# Designing a minibinder against a Rhodobacterales copper-binding protein

The target was a copper-binding protein from Rhodobacterales.

Target sequence: MDPYARTMGGIGASGAAFFMLHNMGTTDDRLVGASADVAQRVELHTHVMNAEGVMSMVEVKDGFPVPAGGTHELKRGADHVMLMGLTRELKQGDSFPLTLVFESGAEITVDVPVDNDRKPAEGGMDMTHGAPSGG

Starting minibinder sequence: DEEANSPFTADQLLDVRMFFFGDFKFNLPGLSNKDATKAYRGFLRIAKKYDLDLKKMAKELVKMILRTFKGVSKKDVKKFVRIYMGTVKKILQ

Co-folded model of the target and the binder:
């Protein structure tokens, strides 16, 4: 897991958190929710091309599957945790606890650093904005 | 295509989307994703038309928001846009 968050505004603004989920268990699971004291509302989101042909962000109400022994990546421009209505300013280098809630009933709390200087995948010019790159 | 022709990089567009589909929707209750999409597209056209002139963009964004949302005060919209243009300045750095 390599968690980090991006925050550009102050109190009342939004942020996003990114990390790799690893299911070390023997049964399939699903990330279904998250919470953080630094946000009034936390949702699971992704980027989609909407009916008007425009990239938008939408809530993924069913959450993100993590197969037994498998992974699910949350990254900029794709699946992510959306932090809404920030309750305090989060600056570069601050960190906050994020609690992840799974369909199995498992709960995991991770410490998430704010890193507004992290660039999208420097190893390539990949599709960080979630555009449908050929389906 | 407003995204392809916008003056923002692909990375910067991720931040712009976070504002319109996050901050904007969360802080203005009753907004649909369709409304946010209109605002986002309109903002990208404004940014291109005025070549990232933040003062001109702010004025035009106020006009666009007031056309989209009934019952919000012009004063509140101006305050909200002023704050967002500060965020846009950070995005461009």
């Amino acid at each position: 897991m390599d968690p980090y968050a991006r925050t550009m505004g102050g109190i009342g603004a939004s942020g996003a958190a990114f990390f790799m989920l690893h299911n070390m268990g023997t049964t399939d699971d699903r990330l279904v929710g998250a919470s953080a004291d630094v946000a009034q509302r936390v949702e699971l989101h992704t980027h989609v091309m909407n009916a008007e042909g425009v990239m938008s962000m939408v809530e993924v109400k069913d959450g993100f599957p993590v197969p037994a022994g498998g992974t699910h990546e949350l990254k900029r421009g794709a699946d992510h945790v959306m932090l809404m209505g920030l309750t305090r300013e989060l600056k570069q280098g601050d960190s906050f606890p994020l609690t992840l809630v799974f369909e199995s009933g498992a709960e995991i709390t991770v410490d998430v650093p704010v890193d507004n200087d992290r660039k999208p995948a420097e190893g390539g010019m990949d599709m960080t904005h979630g555009a449908p790159s050929g389906g | 295509d407003e995204e392809a022709n916008s003056p923002f990089t692909a990375d910067q567009l991720l931040d712009v989307r976070m504002f319109f589909f996050g901050d904007f929707k969360f802080n203005l209750p009753g907004l649909s994703n369709k409304d946010a999409t209109k605002a986002y597209r309109g903002f990208l056209r404004i940014a291109k038309k005025y070549d990232l002139d933040l003062k001109k963009m702010a004025k035009e964004l106020v006009k666009m928001i007031l056309r989209t949302f009934k019952g919000v005060s012009k004063k509140d919209v101006k305050k909200f846009v002023r704050i967002y243009m500060g965020t846009v300045k950070k995005i461009l750095q």

All structures and binding outcomes here were predicted by modelling the interface, and none was measured.

## The surface around target Arg6, Met8 and Arg76

The first candidate carried p.Thr87Ser in binder helix 4, and its predicted grip on the target was no tighter or looser than before. Thr87 had rested against target Met8. Serine kept that contact and added a hydrogen bond to the Met8 backbone, so the threonine methyl group seemed dispensable. The starting sequence remained the working design, the one on which further mutations were made.

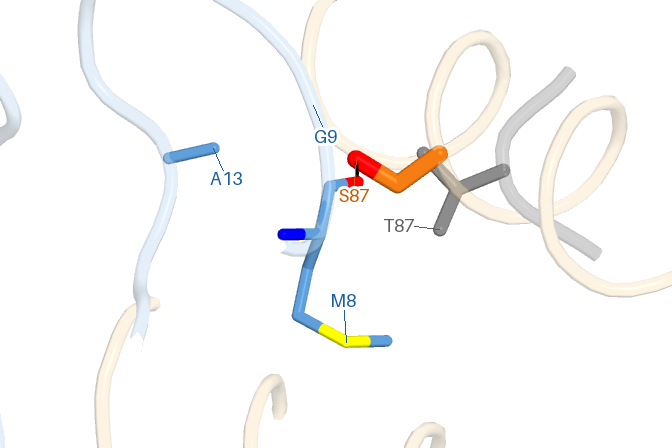
Close-up of p.Thr87Ser with target Met8, Gly9 and Ala13, showing the old side chain in gray, the new one in orange and target residues in blue. Each close-up shows one of several predicted models, with close polar atoms joined by dashes; the description keeps to bonds found in a majority of the models.

With p.Lys34Ala introduced into helix 2, binding was predicted to stay about the same. Neither lysine nor alanine made a lasting contact with the target, which probably explained why removing a long, charged side chain mattered so little. The working design kept Lys34.

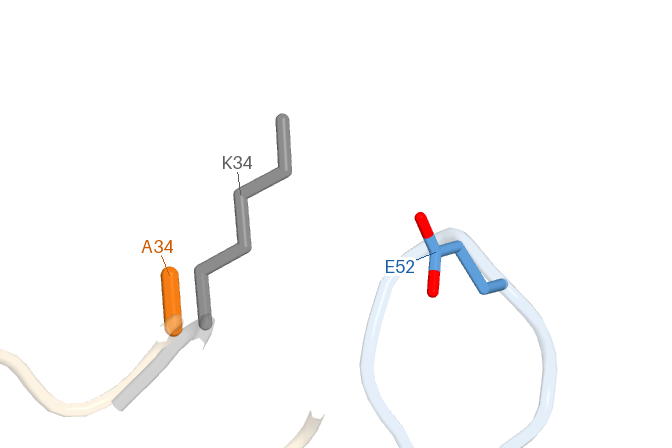
The p.Lys34Ala site with target Glu52.

Taken alone, p.Asp15Lys in helix 1 was predicted to make the binder hold the target far less tightly. Asp15 had formed salt bridges with target Arg6 and Arg76 and lain against Arg6 and Met8. The lysine variant could not be placed reliably on the target, so its contacts were unknown. The likely cause was the reversal of charge beside the arginines, turning attraction into repulsion. Asp15 stayed.

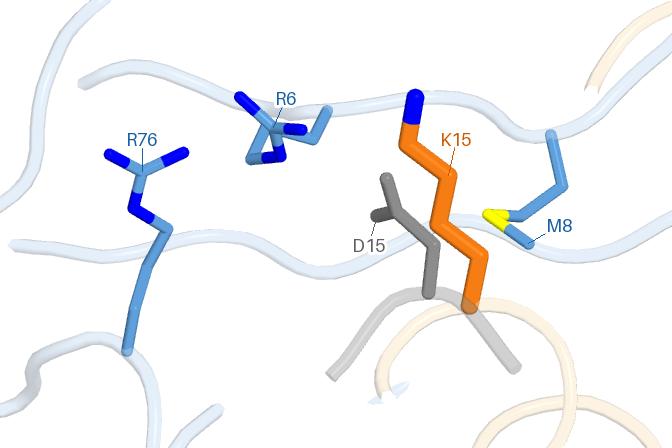
The p.Asp15Lys site with target Arg6, Met8 and Arg76.

The next candidate combined p.Leu14Tyr and p.Phe26Tyr in helix 1, and its modelled grip was looser than before. Leu14 had fitted against target Arg76 and Gly77, which the bulkier tyrosine only grazed. Binder Tyr26 kept the phenylalanine's contacts with target Arg41, Met84 and Gly85, and met Gln40 through a hydrogen bond in place of packing. Either mutation could have caused the loss, and neither was kept.

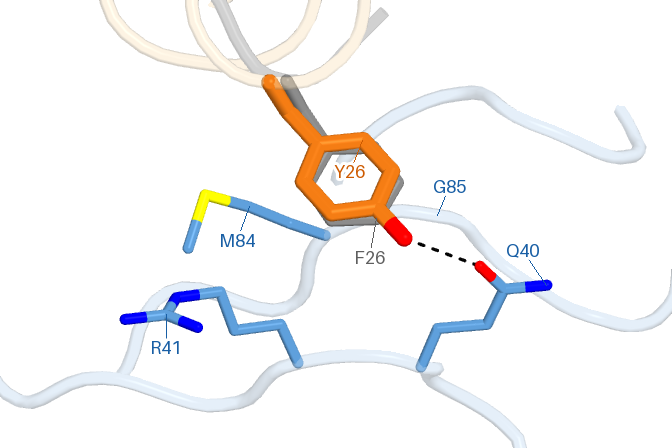
The p.Phe26Tyr site with target Gln40, Arg41, Met84 and Gly85.

When p.Met18Arg was introduced into helix 1, binding was predicted to weaken. Met18 had lain on target Ser14, Gly15 and Met82. Arginine reached these and also Ala16 and Met57, but it brought a positive charge close to target Arg6 and Arg76. Repulsion, perhaps with the cost of shielding a charge from water, apparently outweighed the wider contact. Met18 was retained.

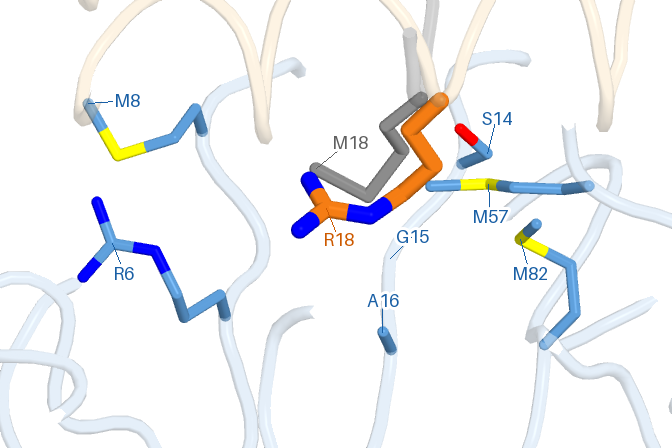
The p.Met18Arg site with target Arg6, Ser14, Gly15, Ala16, Met57 and Met82.

On its own, p.Asp11Leu in helix 1 gave a candidate expected to bind less tightly than the working design. The backbone hydrogen bond to target Arg76 survived, but leucine could not reproduce the aspartate's salt bridge to that residue. A new nonpolar contact with target Pro120 seemed too little compensation, and Asp11 stayed.

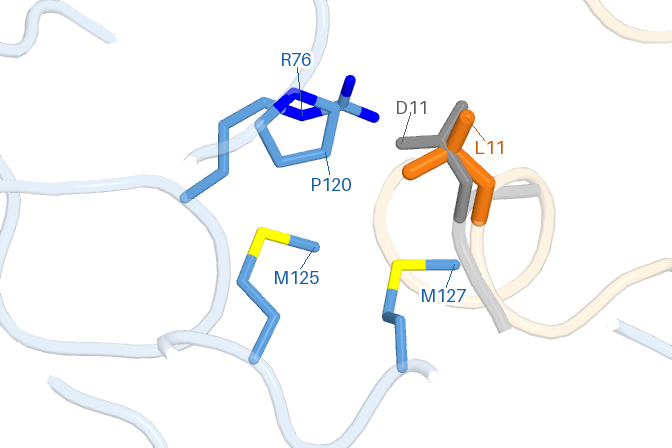
The p.Asp11Leu site with target Arg76, Pro120, Met125 and Met127.

The p.Ile91Arg candidate, altered in helix 4, had a looser predicted grip than the working design. Ile91 had touched target Met8, whereas arginine hydrogen-bonded to the backbone of target Thr7 and sat near the like charge of Arg6. Target Arg76 also lost its salt bridge with binder Asp15 and its hydrogen bond with the Asp11 backbone. Added positive charge thus appeared to disturb contacts beyond the mutated site, and the mutation was dropped.

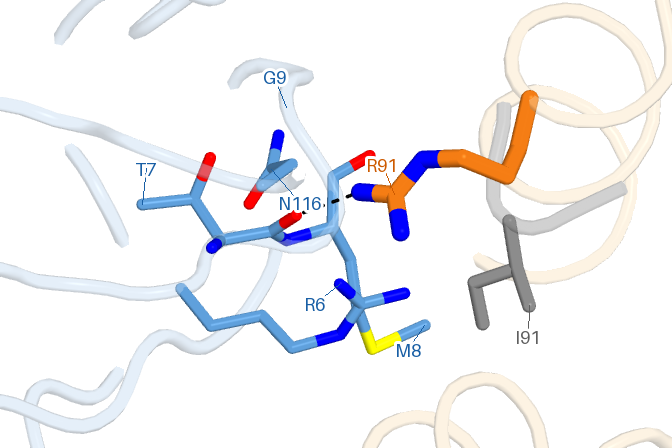
The p.Ile91Arg site with target Arg6, Thr7, Met8, Gly9 and Asn116, with the old binder laid onto the new pose.

## Helix 1 across the target's strands and loops

With p.Gly22Asp introduced into helix 1, binding was predicted to improve. Glycine, having no side chain, had only brushed target Ser14, Met82 and Met84. Aspartate settled against Ser14 and Met82, while binder Met18 shifted from target Ser14 and Gly15 toward Ala16 and Met57. No salt bridge appeared, so the benefit plausibly came from filling space or from replacing a flexible glycine within a helix. This candidate became the working design.

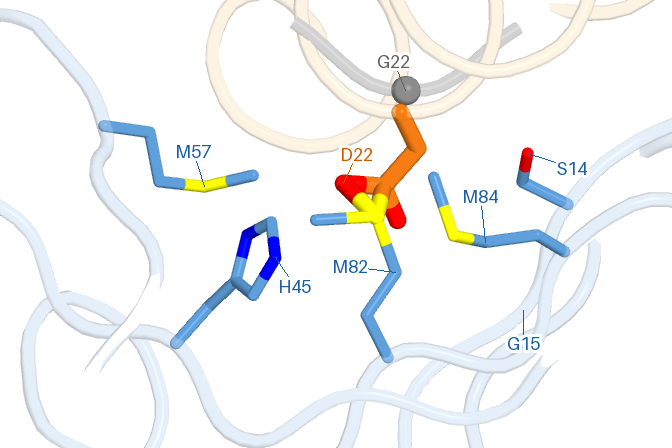
The p.Gly22Asp site with target Ser14, Gly15, His45, Met57, Met82 and Met84.

Taken together, p.Asp22Gly and p.Phe26Tyr gave a candidate predicted to bind far less tightly than the new working design. The restored glycine made only glancing contacts with target His45, Met57, Met82 and Met84. Binder Tyr26 still met target Arg41 and Met84 but lacked the phenylalanine's contacts with Gln40 and Gly85. Undoing the previous gain probably explained part of the loss, and its size suggested that tyrosine added a cost. Both mutations were discarded.

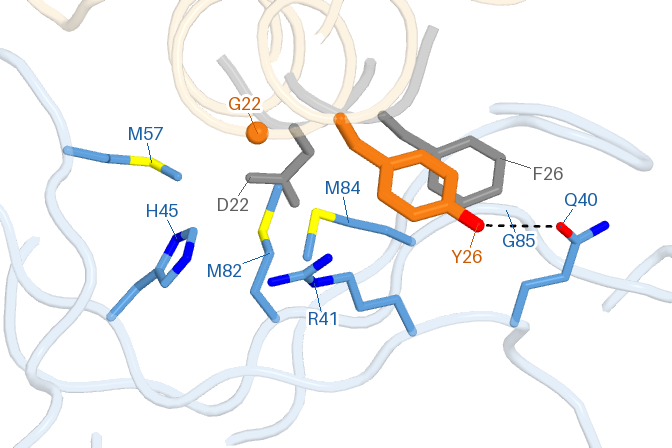
The p.Phe26Tyr and p.Asp22Gly sites with target Gln40, Arg41, His45, Met57, Met82, Met84 and Gly85.

The candidate pairing p.Glu3Asp, in the binder's N-terminal loop, with p.Asp11Gln had a looser computed grip than before. The shorter Asp3 scarcely reached target Met55, on which Glu3 had rested. Gln11 hydrogen-bonded to target Arg76 but, being neutral, formed no salt bridge. This agreed with the leucine result in suggesting that position 11 needed its charge, although Asp3 could have contributed. Neither mutation was carried forward.

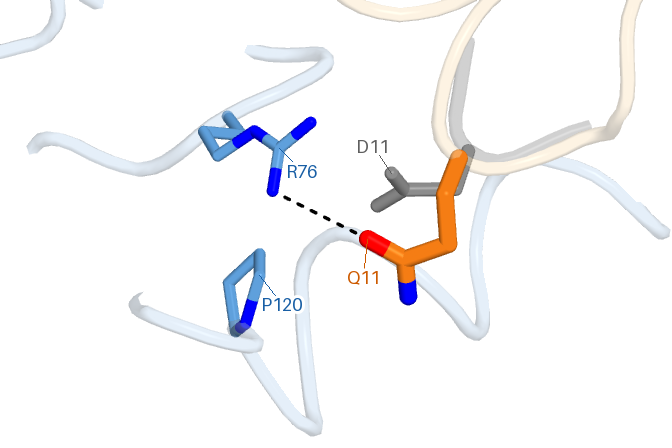
The p.Asp11Gln site with target Arg76 and Pro120.

When p.Asp22Ser and p.Phe26Met were introduced together, binding was predicted to improve greatly. Ser22 preserved the contact with target Met82 and formed a hydrogen bond with Ser14, which aspartate had merely touched. The flexible Met26 lay across target Gln40, Arg41 and Met84, giving up Gly85. Binder Met18 and Phe19 also gained contact with target Met82. A small hydroxyl side chain may have let the helix seat more closely, but the two effects were not separated. Both mutations entered the working design.

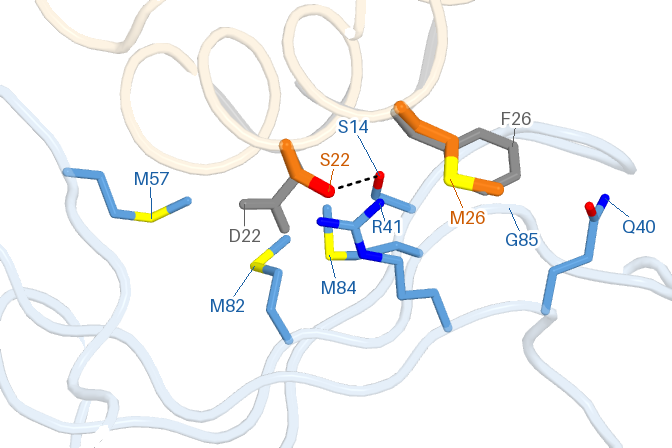
The p.Phe26Met and p.Asp22Ser sites with target Ser14, Gln40, Arg41, Met57, Met82, Met84 and Gly85.

## The target strand from Val54 to Glu59

As a pair, p.Phe21Tyr and p.Lys25His in helix 1 gave a candidate expected to bind about as tightly as the working design. Tyrosine covered target Ser56 and Met57 as phenylalanine had. Lys25 had formed salt bridges with target Glu43 and Glu59 and touched Met84, but had also sat near the positive target Arg41. Histidine only skimmed Arg41 and Met84, so lost attraction and relieved repulsion may have roughly cancelled. The pair was not adopted.

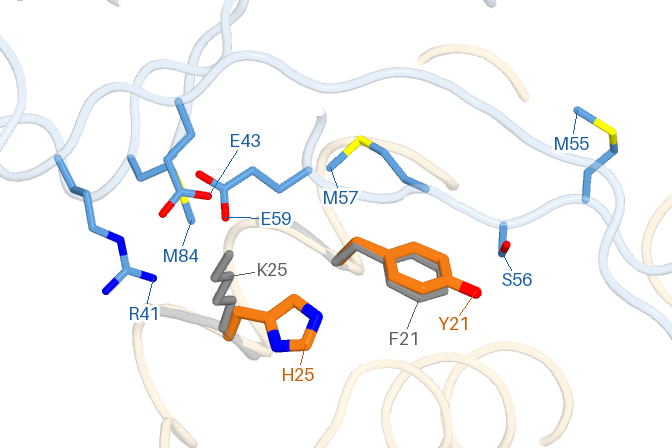
The p.Phe21Tyr and p.Lys25His sites with target Arg41, Glu43, Ser56, Met57, Glu59 and Met84.

With p.Phe21Arg in helix 1 and p.Arg41Ser in helix 2, the predicted grip was looser than before. Arg21 touched target Met57 and hydrogen-bonded to its backbone, but it lost the ring's contact with Ser56, and binder Asn33 lost its own bond to that backbone. At binder position 41, serine no longer reached target Val54. Poorer coverage of this strand was a plausible cause, though neither mutation could be singled out. Both were rejected.

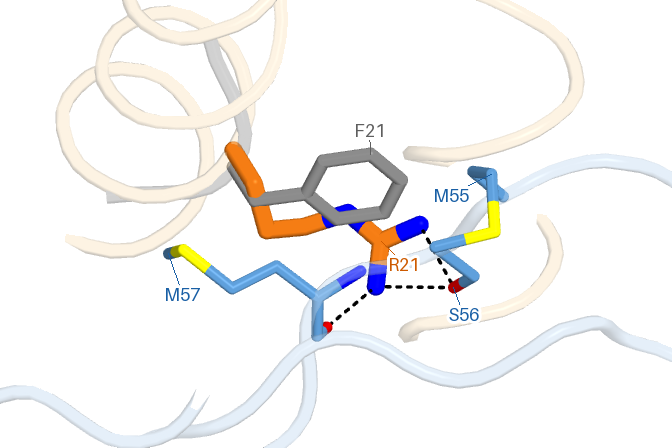
The p.Phe21Arg site with target Met55, Ser56 and Met57.

## Packing contacts of helices 1, 2 and 4

After p.Ile91Met was introduced into helix 4, computed binding stayed about the same. In the working design Ile91 only grazed target Met8. Methionine made fuller contact, but binder Phe19 and Thr87 lost theirs with the same residue, so the packing seemed simply redistributed. Unlike arginine, this uncharged replacement was tolerated, but Ile91 stayed.

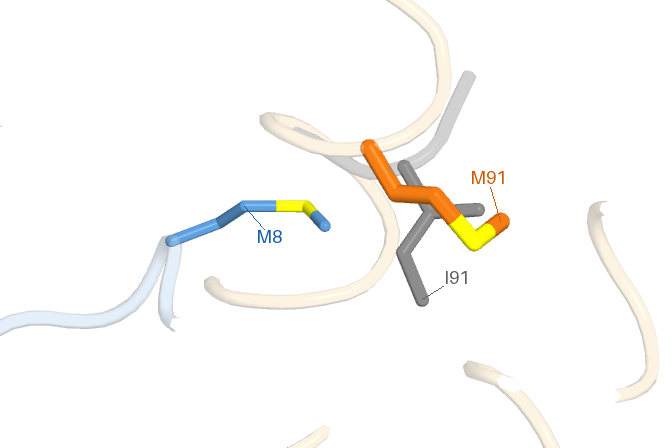
The p.Ile91Met site with target Met8.

Taken together, p.Met26Phe in helix 1 and p.Lys90Arg in helix 4 were predicted to leave binding about as tight as in the working design. Phenylalanine kept the contacts with target Gln40, Arg41 and Met84 and regained Gly85, while Arg90 leaned on target Met8 as lysine had. This hinted that Ser22 had supplied much of the earlier large gain, although the change at position 90 prevented a clean comparison. The working design was unchanged.

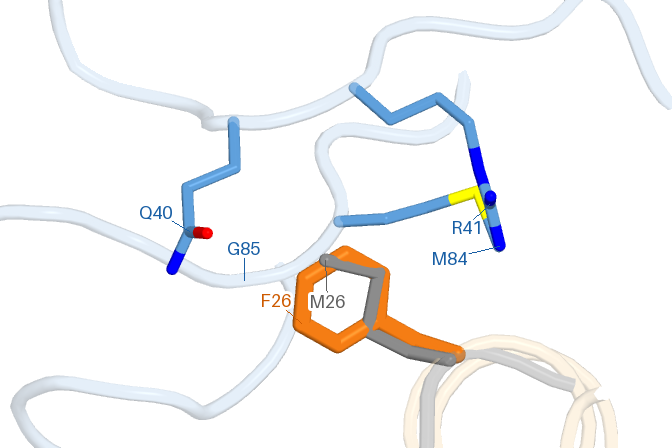
The p.Met26Phe site with target Gln40, Arg41, Met84 and Gly85.

The modelled grip of the p.Arg41Leu candidate was neither tighter nor looser than before. In binder helix 2, both side chains lay against target Val54. Arginine was probably using the hydrocarbon part of its side chain, a role that leucine could fill without a charge. The binder kept Arg41.

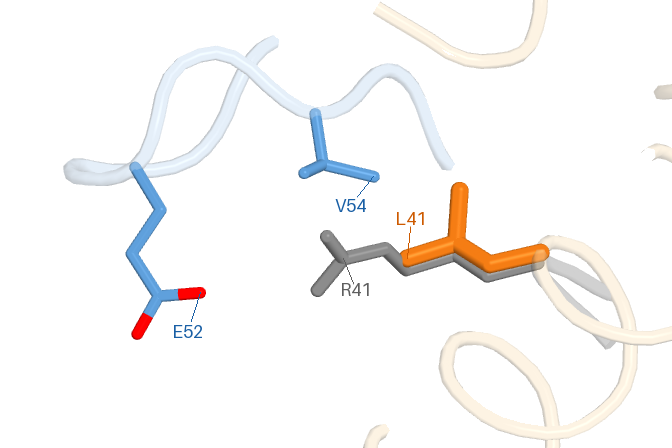
The p.Arg41Leu site with target Glu52 and Val54.

When p.Phe19Ile and p.Phe21Tyr were introduced into helix 1, binding was expected to stay about the same. Phe19 had spanned target Met8, Ser14, Gly15 and Met82, whereas isoleucine reached only Ser14. Tyr21 again preserved the contacts with target Ser56 and Met57. Binder Asp15 and Ile91 gained contact with target Met8, perhaps offsetting the missing ring at position 19. Neither mutation was kept.

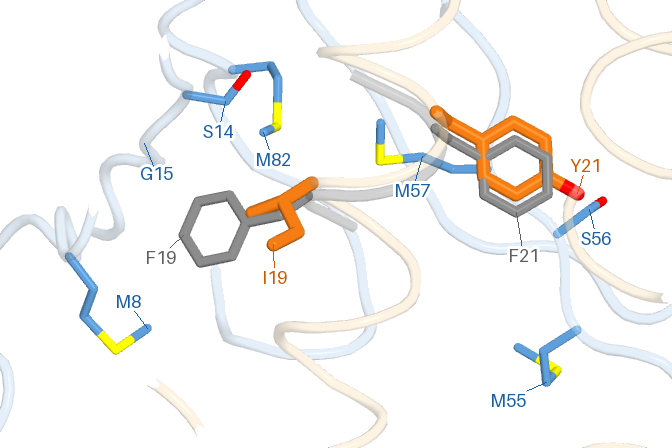
The p.Phe19Ile and p.Phe21Tyr sites with target Met8, Ser14, Gly15, Met55, Ser56, Met57 and Met82.

In combination, p.Arg17Tyr and p.Met26Ala in helix 1 gave a candidate predicted to bind far less tightly than the working design. Tyr17 still lay on target His47, Met55 and Ser56, but exchanged the arginine's hydrogen bond to His47 for bonds to the backbone of Ser56 and Met57. Binder Asn33 and Arg41 lost their hold on that same strand. Ala26 hardly reached target Arg41 and Met84, leaving the methionine's patch largely uncovered. Either change could have been costly, and both were discarded.

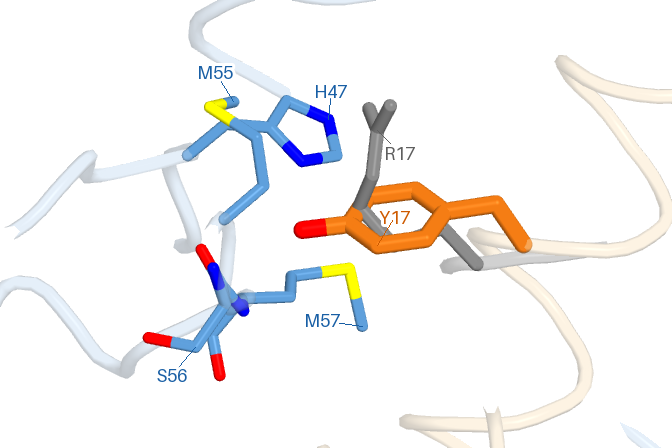
The p.Arg17Tyr site with target His47, Met55, Ser56 and Met57.

With p.Phe19Leu in helix 1 and p.Ile91Val in helix 4, the predicted grip was about the same as before. Leu19, like isoleucine, retained only the contact with target Ser14. Val91 rested on target Met8, which Ile91 had only brushed, and binder Asp15 also gained contact there. Neighbouring side chains again seemed able to share this surface, and the working design stayed as it was.

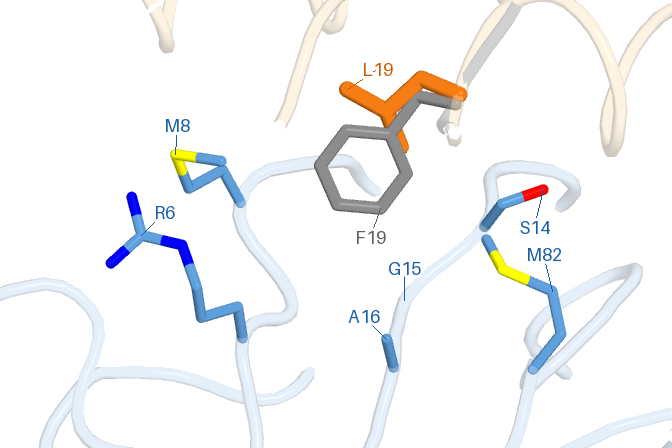
The p.Phe19Leu site with target Arg6, Met8, Ser14, Gly15, Ala16 and Met82.

## The interface as a whole

The best design overall was the candidate that introduced Ser22 and Met26. It differed from the start by p.Gly22Ser and p.Phe26Met, had a confidently modelled interface, and was predicted to bind far more tightly.

Final minibinder sequence: DEEANSPFTADQLLDVRMFFFSDFKMNLPGLSNKDATKAYRGFLRIAKKYDLDLKKMAKELVKMILRTFKGVSKKDVKKFVRIYMGTVKKILQ

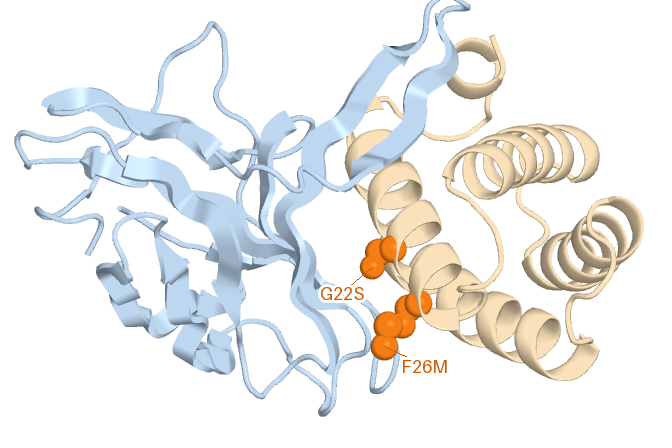
The whole final complex, with the target in pale blue, the binder in pale orange and the side chains that differ from the start as orange spheres.

Helix 1 carried most of the interface. The predictions favored aspartates at binder positions 11 and 15, both paired with target Arg76 and the latter also with Arg6. Over the strands bearing target Ser14, Met57 and Met82, they favored an uncharged methionine at position 18 and a small side chain at 22, with the hydrogen-bonding serine in the best design. Position 26 did best with a sizeable nonpolar residue, methionine or phenylalanine, against target Arg41 and Met84.

Along the target strand from Val54 to Met57, the predictions supported keeping binder Arg17, an aromatic ring at 21 and a side chain long enough to reach Val54 from 41, although much of this evidence came from paired mutations. Binder positions 19 and 91 accepted several nonpolar residues, and the changes tried at 25, 34, 87 and 90 made little difference.

The predictions disfavored new positive charge near target Arg6 and Arg76, whether at binder position 15, 18 or 91, as well as a neutral residue at 11 or glycine at 22. Tyrosine and alanine at 26 were also suspect, since each appeared only in pairs with weaker predicted binding.